Student: The target is CB076 protein from Euteleostomi: MSSEAVLTVRLVRSFEHRNFKPVVLRGVNLDQKVEDFIAFVKNDVSTRSGLPPPFKKFDYDTMKIIHQAHGAKTNELVMSLEDDEKLILRNGLDLRSCGIANETELAFFKMADYEKYKANPQTVW

The starting minibinder is: GPKYPYTEEEFIARIDKLLDEIAIAKKTSDREYERLHEAYLYNYDMVELLLKENGVTENSASYKNQMARLKKRFTRLKRQ

Predicted starting complex, target first:
Amino acid sequence: MSSEAVLTVRLVRSFEHRNFKPVVLRGVNLDQKVEDFIAFVKNDVSTRSGLPPPFKKFDYDTMKIIHQAHGAKTNELVMSLEDDEKLILRNGLDLRSCGIANETELAFFKMADYEKYKANPQTVW
Amino acid sequence: GPKYPYTEEEFIARIDKLLDEIAIAKKTSDREYERLHEAYLYNYDMVELLLKENGVTENSASYKNQMARLKKRFTRLKRQ
Repeated sequence: MSSEAVLTVRLVRSFEHRNFKPVVLRGVNLDQKVEDFIAFVKNDVSTRSGLPPPFKKFDYDTMKIIHQAHGAKTNELVMSLEDDEKLILRNGLDLRSCGIANETELAFFKMADYEKYKANPQTVW
Repeated sequence: GPKYPYTEEEFIARIDKLLDEIAIAKKTSDREYERLHEAYLYNYDMVELLLKENGVTENSASYKNQMARLKKRFTRLKRQ
């Protein structure tokens, strides 16, 4: 079976409060371009009946691959604040070239929020 | 008509009550604390959405100030 990947995308409203919700996408073609996948996910999320309105209407713009430690036991977002050059998806590449495979988990967030969080990861106080 | 169940003011009042309940649950019940934390996040997010969708109104500065104070209370109540 050629190319039916299942991906989990964690929609991130807030890094500091760990305010996120997963969505599962099935039948994902890994040979599509990053920008096409981002547009698809934004549209798909906006129509999902199981998501609260703030998650449907947030301005997600960036995806980063989440590495989950083997044996992790929580549903908390575990995303390295390092390796952005390797793990953030780049327009013009296909998903496979970015290192995405079946069962890969991605964070989907606003880059401005991520940059703010990285500058002060312990919270504002 | 209204797209959402409550106004900014009504959601803010709900957040205020939730923070009082979180303060109690933090000392007494991990399960209840987590439930209330999720409710807080939902109501807080709804105010932010409404402030964005409704644009600047005569009450916007007051609501933003109230939200800032509520966020500080929540931050002090978070489990480490």

All structures and effects here are computed predictions, with no experimental confirmation.

The first design makes H37R in helix 2, where the histidine only grazes target H17. What happens?

Tutor: Computed binding goes up sharply, and this design becomes the parent. R37 hydrogen-bonds to the backbone of target H17, and binder E34 gains a salt bridge with target R18. Reaching this loop probably outweighs placing two arginines close together.

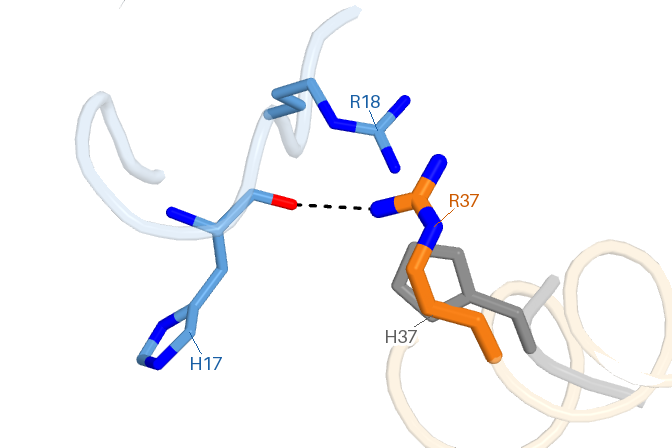
H37R beside target H17 and R18, with the old side chain gray, the new one orange and target residues blue. Each close-up shows one of several predicted models, with close polar atoms joined by dashes; the text goes by what most predictions agree on, which may be fewer bonds.

Student: Next come L41H, D45L and T75L. L41 rests against target N19, and T75 brushes target H17. D45 forms a salt bridge with target R13, hydrogen-bonds to N19 and touches P54.

Tutor: The predicted effect is strongly negative, and no reliable pose emerges. Leucine cannot reproduce the polar bonds of D45, a plausible cause, though the substitutions are not separated.

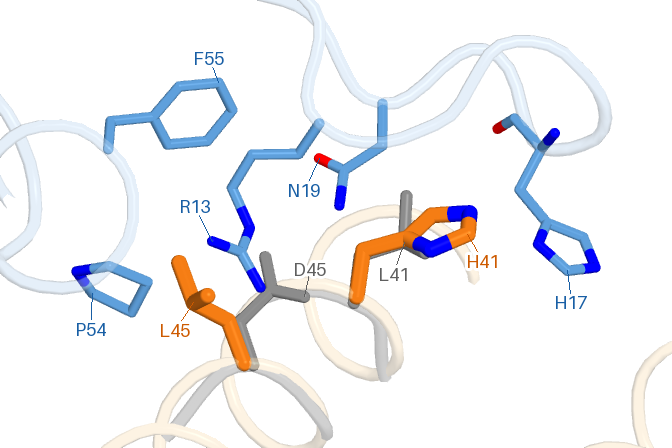
D45L and L41H overlaid on the parent's pose, near target R13, N19 and P54.

Student: What about E48L, L49A, K52I and K78R? On the target, E48 pairs with R13, L49 lies against P53, P54 and K57, K52 pairs with D59, and K78 hydrogen-bonds to T123.

Tutor: Together they are predicted to destabilize the complex greatly, leaving the binder's placement uncertain. Removing salt bridges while shrinking a hydrophobic contact may cost too much at once.

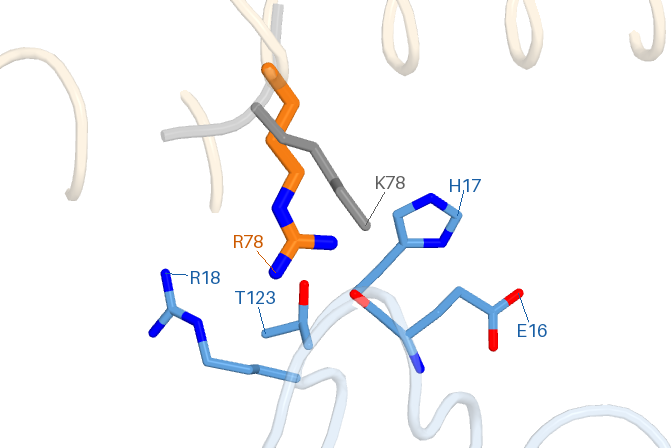
K78R overlaid on the parent's pose, near target H17 and T123.

Student: And R37S, E38N and L49E? R37 bonds to the target's H17 backbone, E38 skims target K21, and L49 covers target P53, P54 and K57.

Tutor: Computed binding goes down. The binder sits differently: S37 has no lasting contact, N38 meets target Q68, and E49 pairs with target K21 and touches P22. These contacts apparently cannot replace those lost.

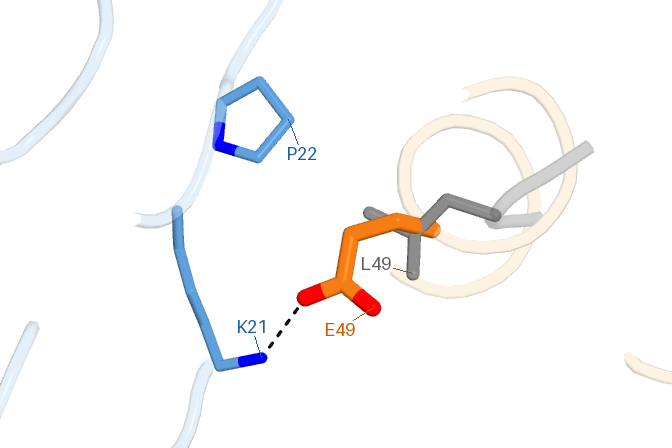
L49E near target K21 and P22, with the parent overlaid on the new pose.

Student: What does K78E do alone? This helix 3 lysine hydrogen-bonds to target T123.

Tutor: It is expected to reduce affinity greatly, and no convincing pose remains. The lost hydrogen bond or reversed charge may matter in this parent, but the contacts do not settle why.

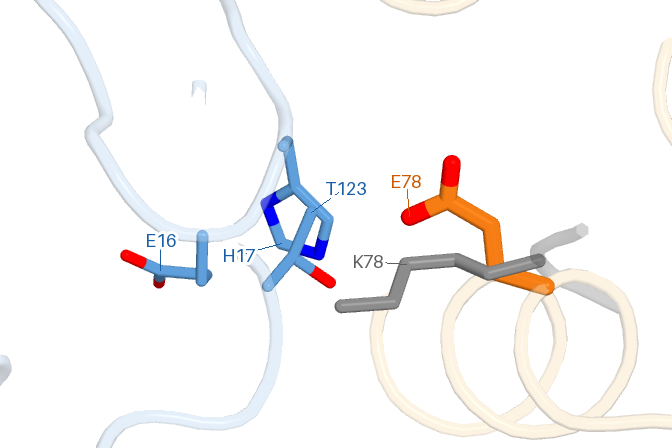
K78E overlaid on the parent's pose, near target E16, H17 and T123.

Student: Then K27R, D45N and K78Y. K27 has no stable partner, D45 engages target R13, N19 and P54, and K78 reaches target T123.

Tutor: Computed binding falls steeply, with no dependable pose. Asparagine keeps aspartate's shape but lacks the charge that suits target R13, although K78Y could also contribute.

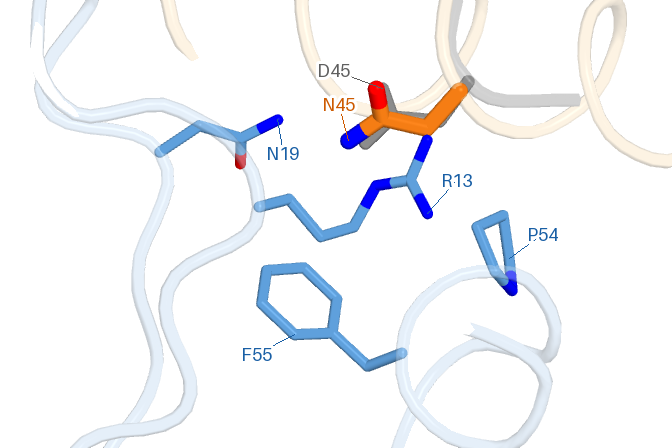
D45N overlaid on the parent's pose, near target R13, N19 and P54.

Student: How about I15A, D30R, R37W and V56P? Only R37 contacts the target consistently, at the H17 backbone.

Tutor: The predicted effect is positive, and all four enter the parent. W37 keeps the backbone bond and leans on target W125. Binder T75 and K78 gain packing against target V124 and W125, respectively, while binder E34 loses its salt bridge. Tryptophan plausibly adds surface without repelling target R18, but its share is not isolated.

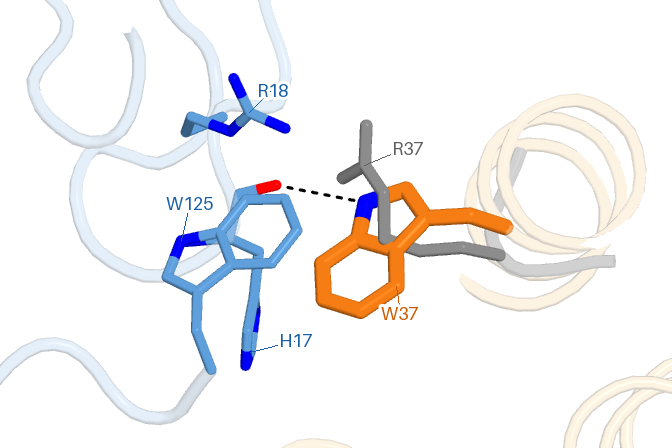
R37W beside target H17, R18 and W125.

Student: Next are Y4I, D45E, K71R and F74L. On the target, Y4 contacts P53 and K57, D45 holds R13, N19 and P54, K71 pairs with E16, and both K71 and F74 touch H17.

Tutor: This set is predicted to destabilize the complex severely. The pose shifts, I4 and R71 disengage, and L74 moves to target V124. E45 keeps the hydrogen bond but loses the salt bridge, suggesting that length matters there as well as charge.

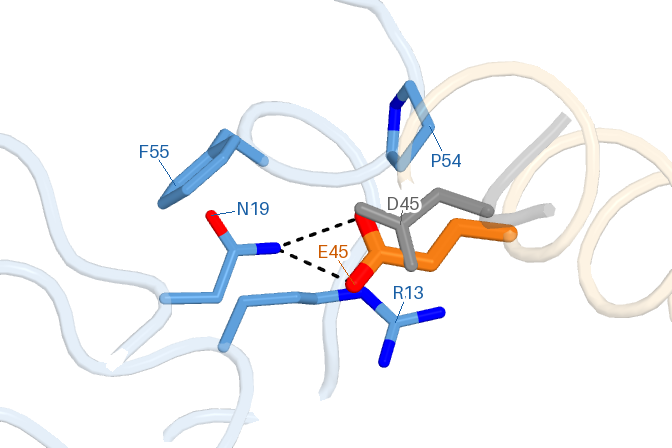
D45E beside target R13, N19 and P54.

Student: What of E38W, Y42V, D45P and R79K? On the target, E38 now pairs with K21, Y42 covers P52, D45 bridges R13 and N19, and R79 brushes Q122, V124 and W125.

Tutor: Expected affinity drops sharply, and the binder cannot be placed reliably. Proline removes the acid and may distort helix 2, while the substitutions at 38 and 42 could add to the damage.

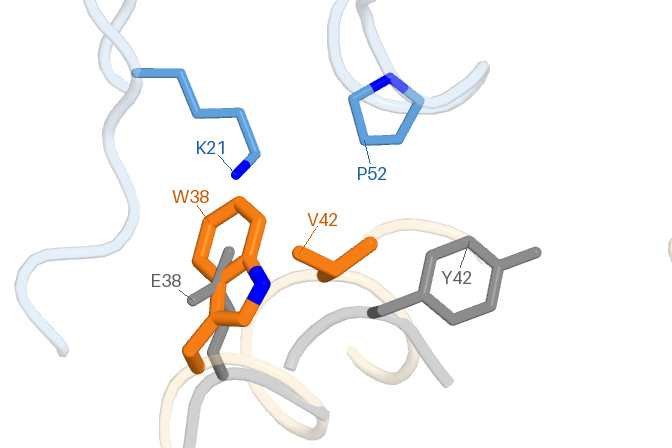
E38W and Y42V overlaid on the parent's pose, near target K21 and P52.

Student: And F74H, T75M and R79M in helix 3? F74 lies against target H17 and T75 against target V124, while R79 makes only glancing contacts.

Tutor: The predicted effect is negative. H74 touches target H17 and V124, M75 stays on V124, and M79 is unengaged. Binder K71 loses its salt bridge to target E16, which may explain the decline.

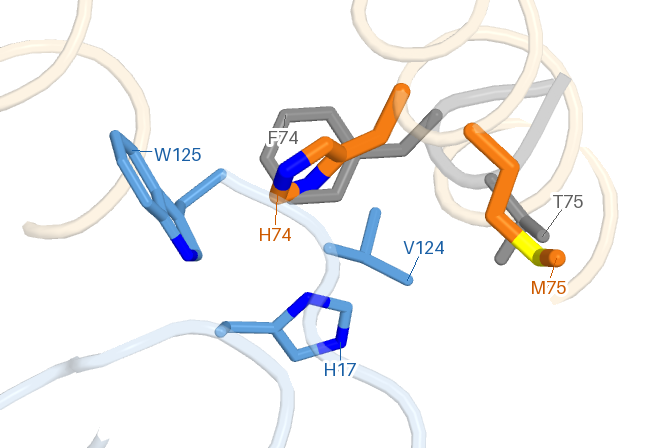
F74H and T75M beside target H17, V124 and W125.

Student: E53W replaces a glutamate that pairs with target K57. How does it fare?

Tutor: Computed binding goes far down, and no trustworthy pose is found. The salt bridge is probably important, though tryptophan's bulk could also be at fault.

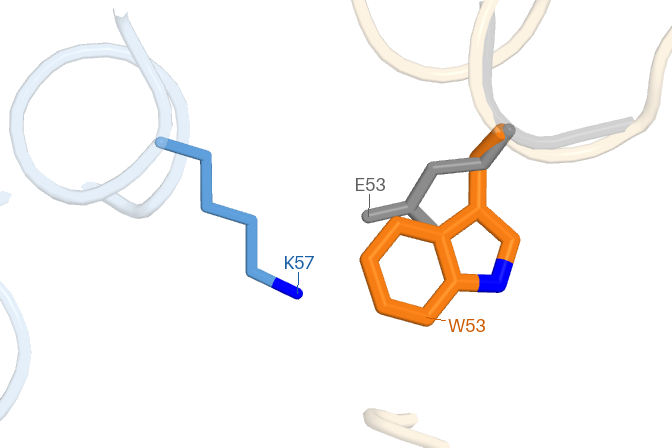
E53W overlaid on the parent's pose, near target K57.

Student: What about R79Q, where the arginine skims target Q122, V124 and W125?

Tutor: Predicted affinity is essentially unchanged, so the parent stays. Q79 makes no lasting contact, and binder T75 and K78 lose packing on target V124 and W125, respectively. Those contacts seem to contribute little.

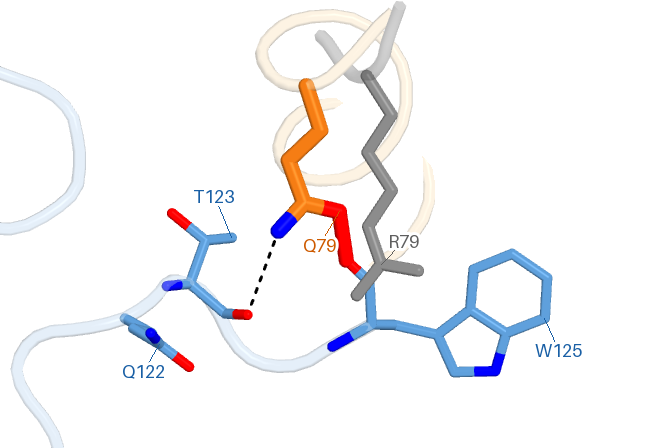
R79Q near target Q122, T123 and W125.

Student: And Q80M, at the binder's last residue, which has no stable target contact?

Tutor: The predicted effect is neutral, and the substitution is not kept. Methionine finds no partner either, presumably lying too far away.

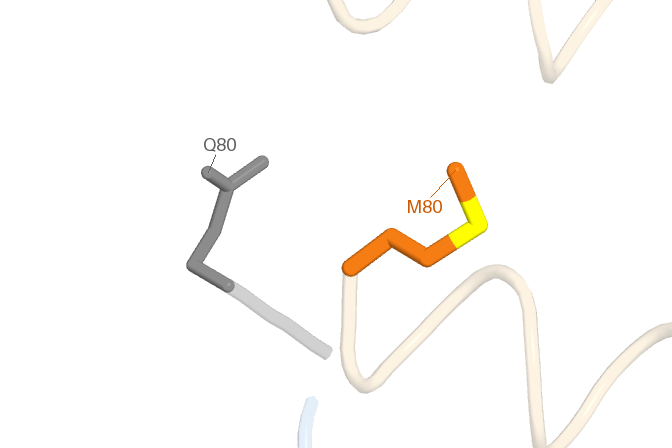
Q80M, with no target residue close enough to draw.

Student: L41S changes the helix 2 leucine resting on target N19. What follows?

Tutor: A large loss of affinity is expected, with no well-defined pose. Small, polar serine probably cannot supply leucine's packing, one helical turn from binder D45.

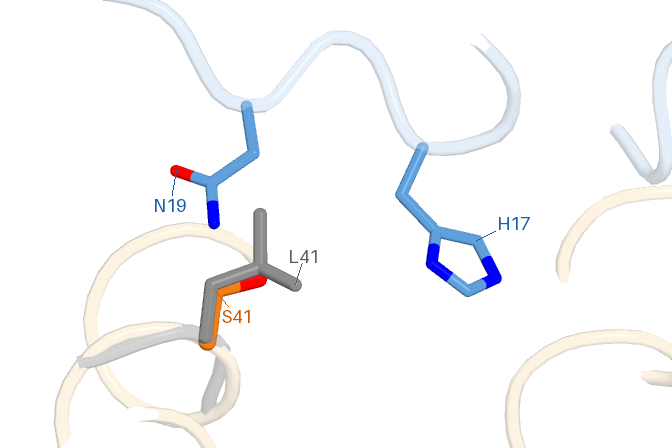
L41S overlaid on the parent's pose, near target H17 and N19.

Student: Now Y4F, K52I, F74Y and K78M. On the target, Y4 touches P53 and hydrogen-bonds to K57, K52 pairs with D59, F74 meets H17, and K78 lies along V124 and W125.

Tutor: The predicted effect is strongly negative. F4 and Y74 keep their packing, but F4 lacks the hydroxyl for the hydrogen bond, and I52 and M78 disengage. Binder M46 also leaves target P53. Several small losses may add up.

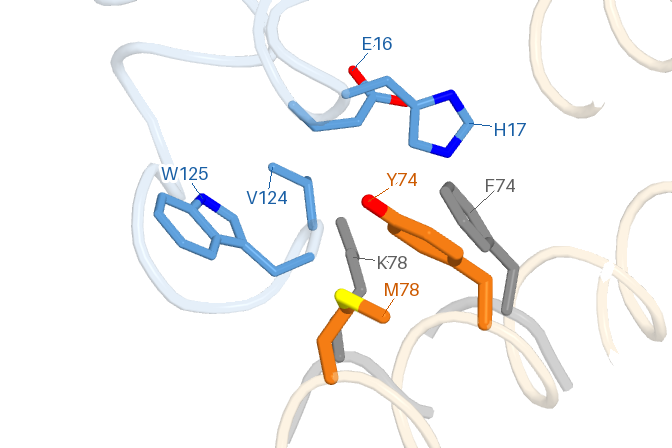
K78M and F74Y near target H17, V124 and W125.

Student: What about A39E, K52D and K78E? A39 has no steady partner, K52 pairs with target D59, and K78 lies along target V124 and W125.

Tutor: They are predicted to stabilize the complex, giving a new parent. E78 hydrogen-bonds to target H17 and packs against it, perhaps explaining the gain. E39 and D52 make no stable contact, and binder Y4 loses its hydrogen bond. Since K78E alone sharply lowers computed binding in the earlier parent, its effect seems to depend on the surrounding sequence.

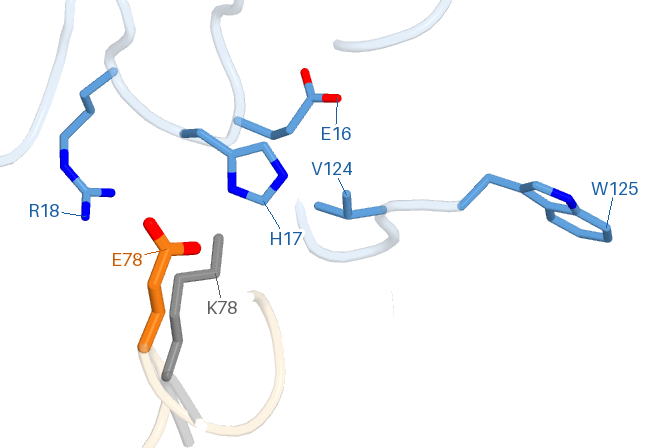
K78E near target H17, V124 and W125.

Student: Then D45Y, L49D, F74K and T75R. On the target, D45 engages R13, N19 and P54, L49 covers P53, P54 and K57, and F74 meets H17, which T75 only grazes.

Tutor: Computed binding plunges, leaving no credible pose. Likely causes are losing the acid at 45 and putting charges where hydrophobic side chains pack.

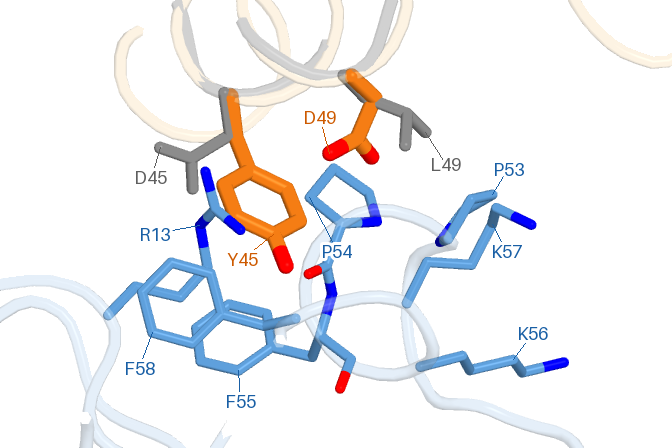
D45Y and L49D overlaid on the parent's pose, near target R13, P53, P54 and K57.

Student: And D16N, W37R, D52E and E78L? D16 and D52 are unengaged, W37 now rests on target R18, and E78 bonds to target H17.

Tutor: This design is expected to reduce affinity. The pose shifts, and R37 bonds to the backbone of target H17 and R18, close to R18's positive charge. L78 keeps packing but cannot hydrogen-bond, while binder Y4 and E38 lose their contacts with target P53 and K21. Repulsion and these losses may outweigh the new bonds.

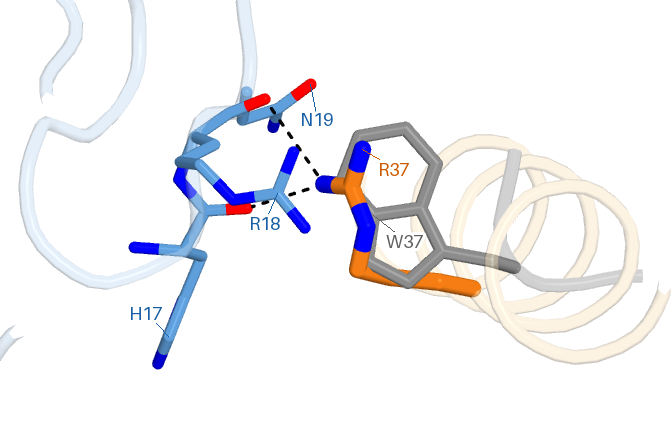
W37R beside target H17, R18 and N19.

Student: Which design ranks best overall?

Tutor: The one carrying I15A, D30R, H37W, A39E, K52D, V56P and K78E relative to the start, with far higher computed binding and a confidently modelled interface: GPKYPYTEEEFIARADKLLDEIAIAKKTSRREYERLWEEYLYNYDMVELLLDENGPTENSASYKNQMARLKKRFTRLERQ

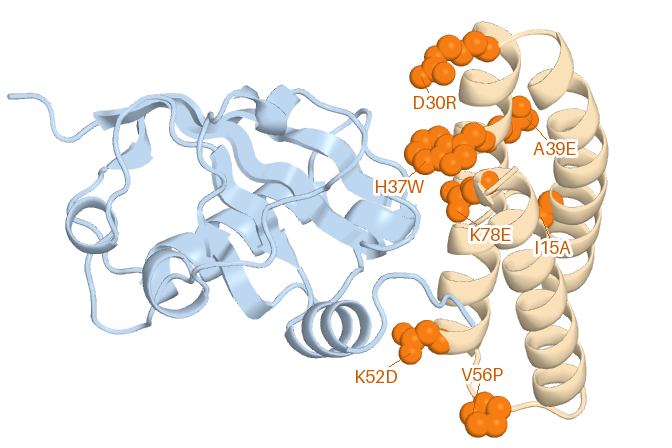
The final complex, with the target pale blue, the binder pale orange and side chains that differ from the start as orange spheres.

Student: What does this target want from a binder?

Tutor: The predictions favor a helix 2 that combines acids with hydrophobic packing. Binder D45 and E48 pair with target R13, E53 with target K57, and E38 with target K21. Binder L41 rests on target N19, while Y42, M46 and L49 cover the target's prolines 52 to 54. Single substitutions support L41 and E53 most directly; every design replacing D45 fares much worse, though always with other substitutions.

At the target's E16 to R18 loop, the predictions favor a large binder residue at 37, with tryptophan in the best design, alongside K71, F74 and, in this sequence, E78. Binder positions 79 and 80 seem tolerant, and the salt bridge from 52 appears dispensable. They argue against removing the acids at 45 or 53, shrinking L41, or putting a charge at 49.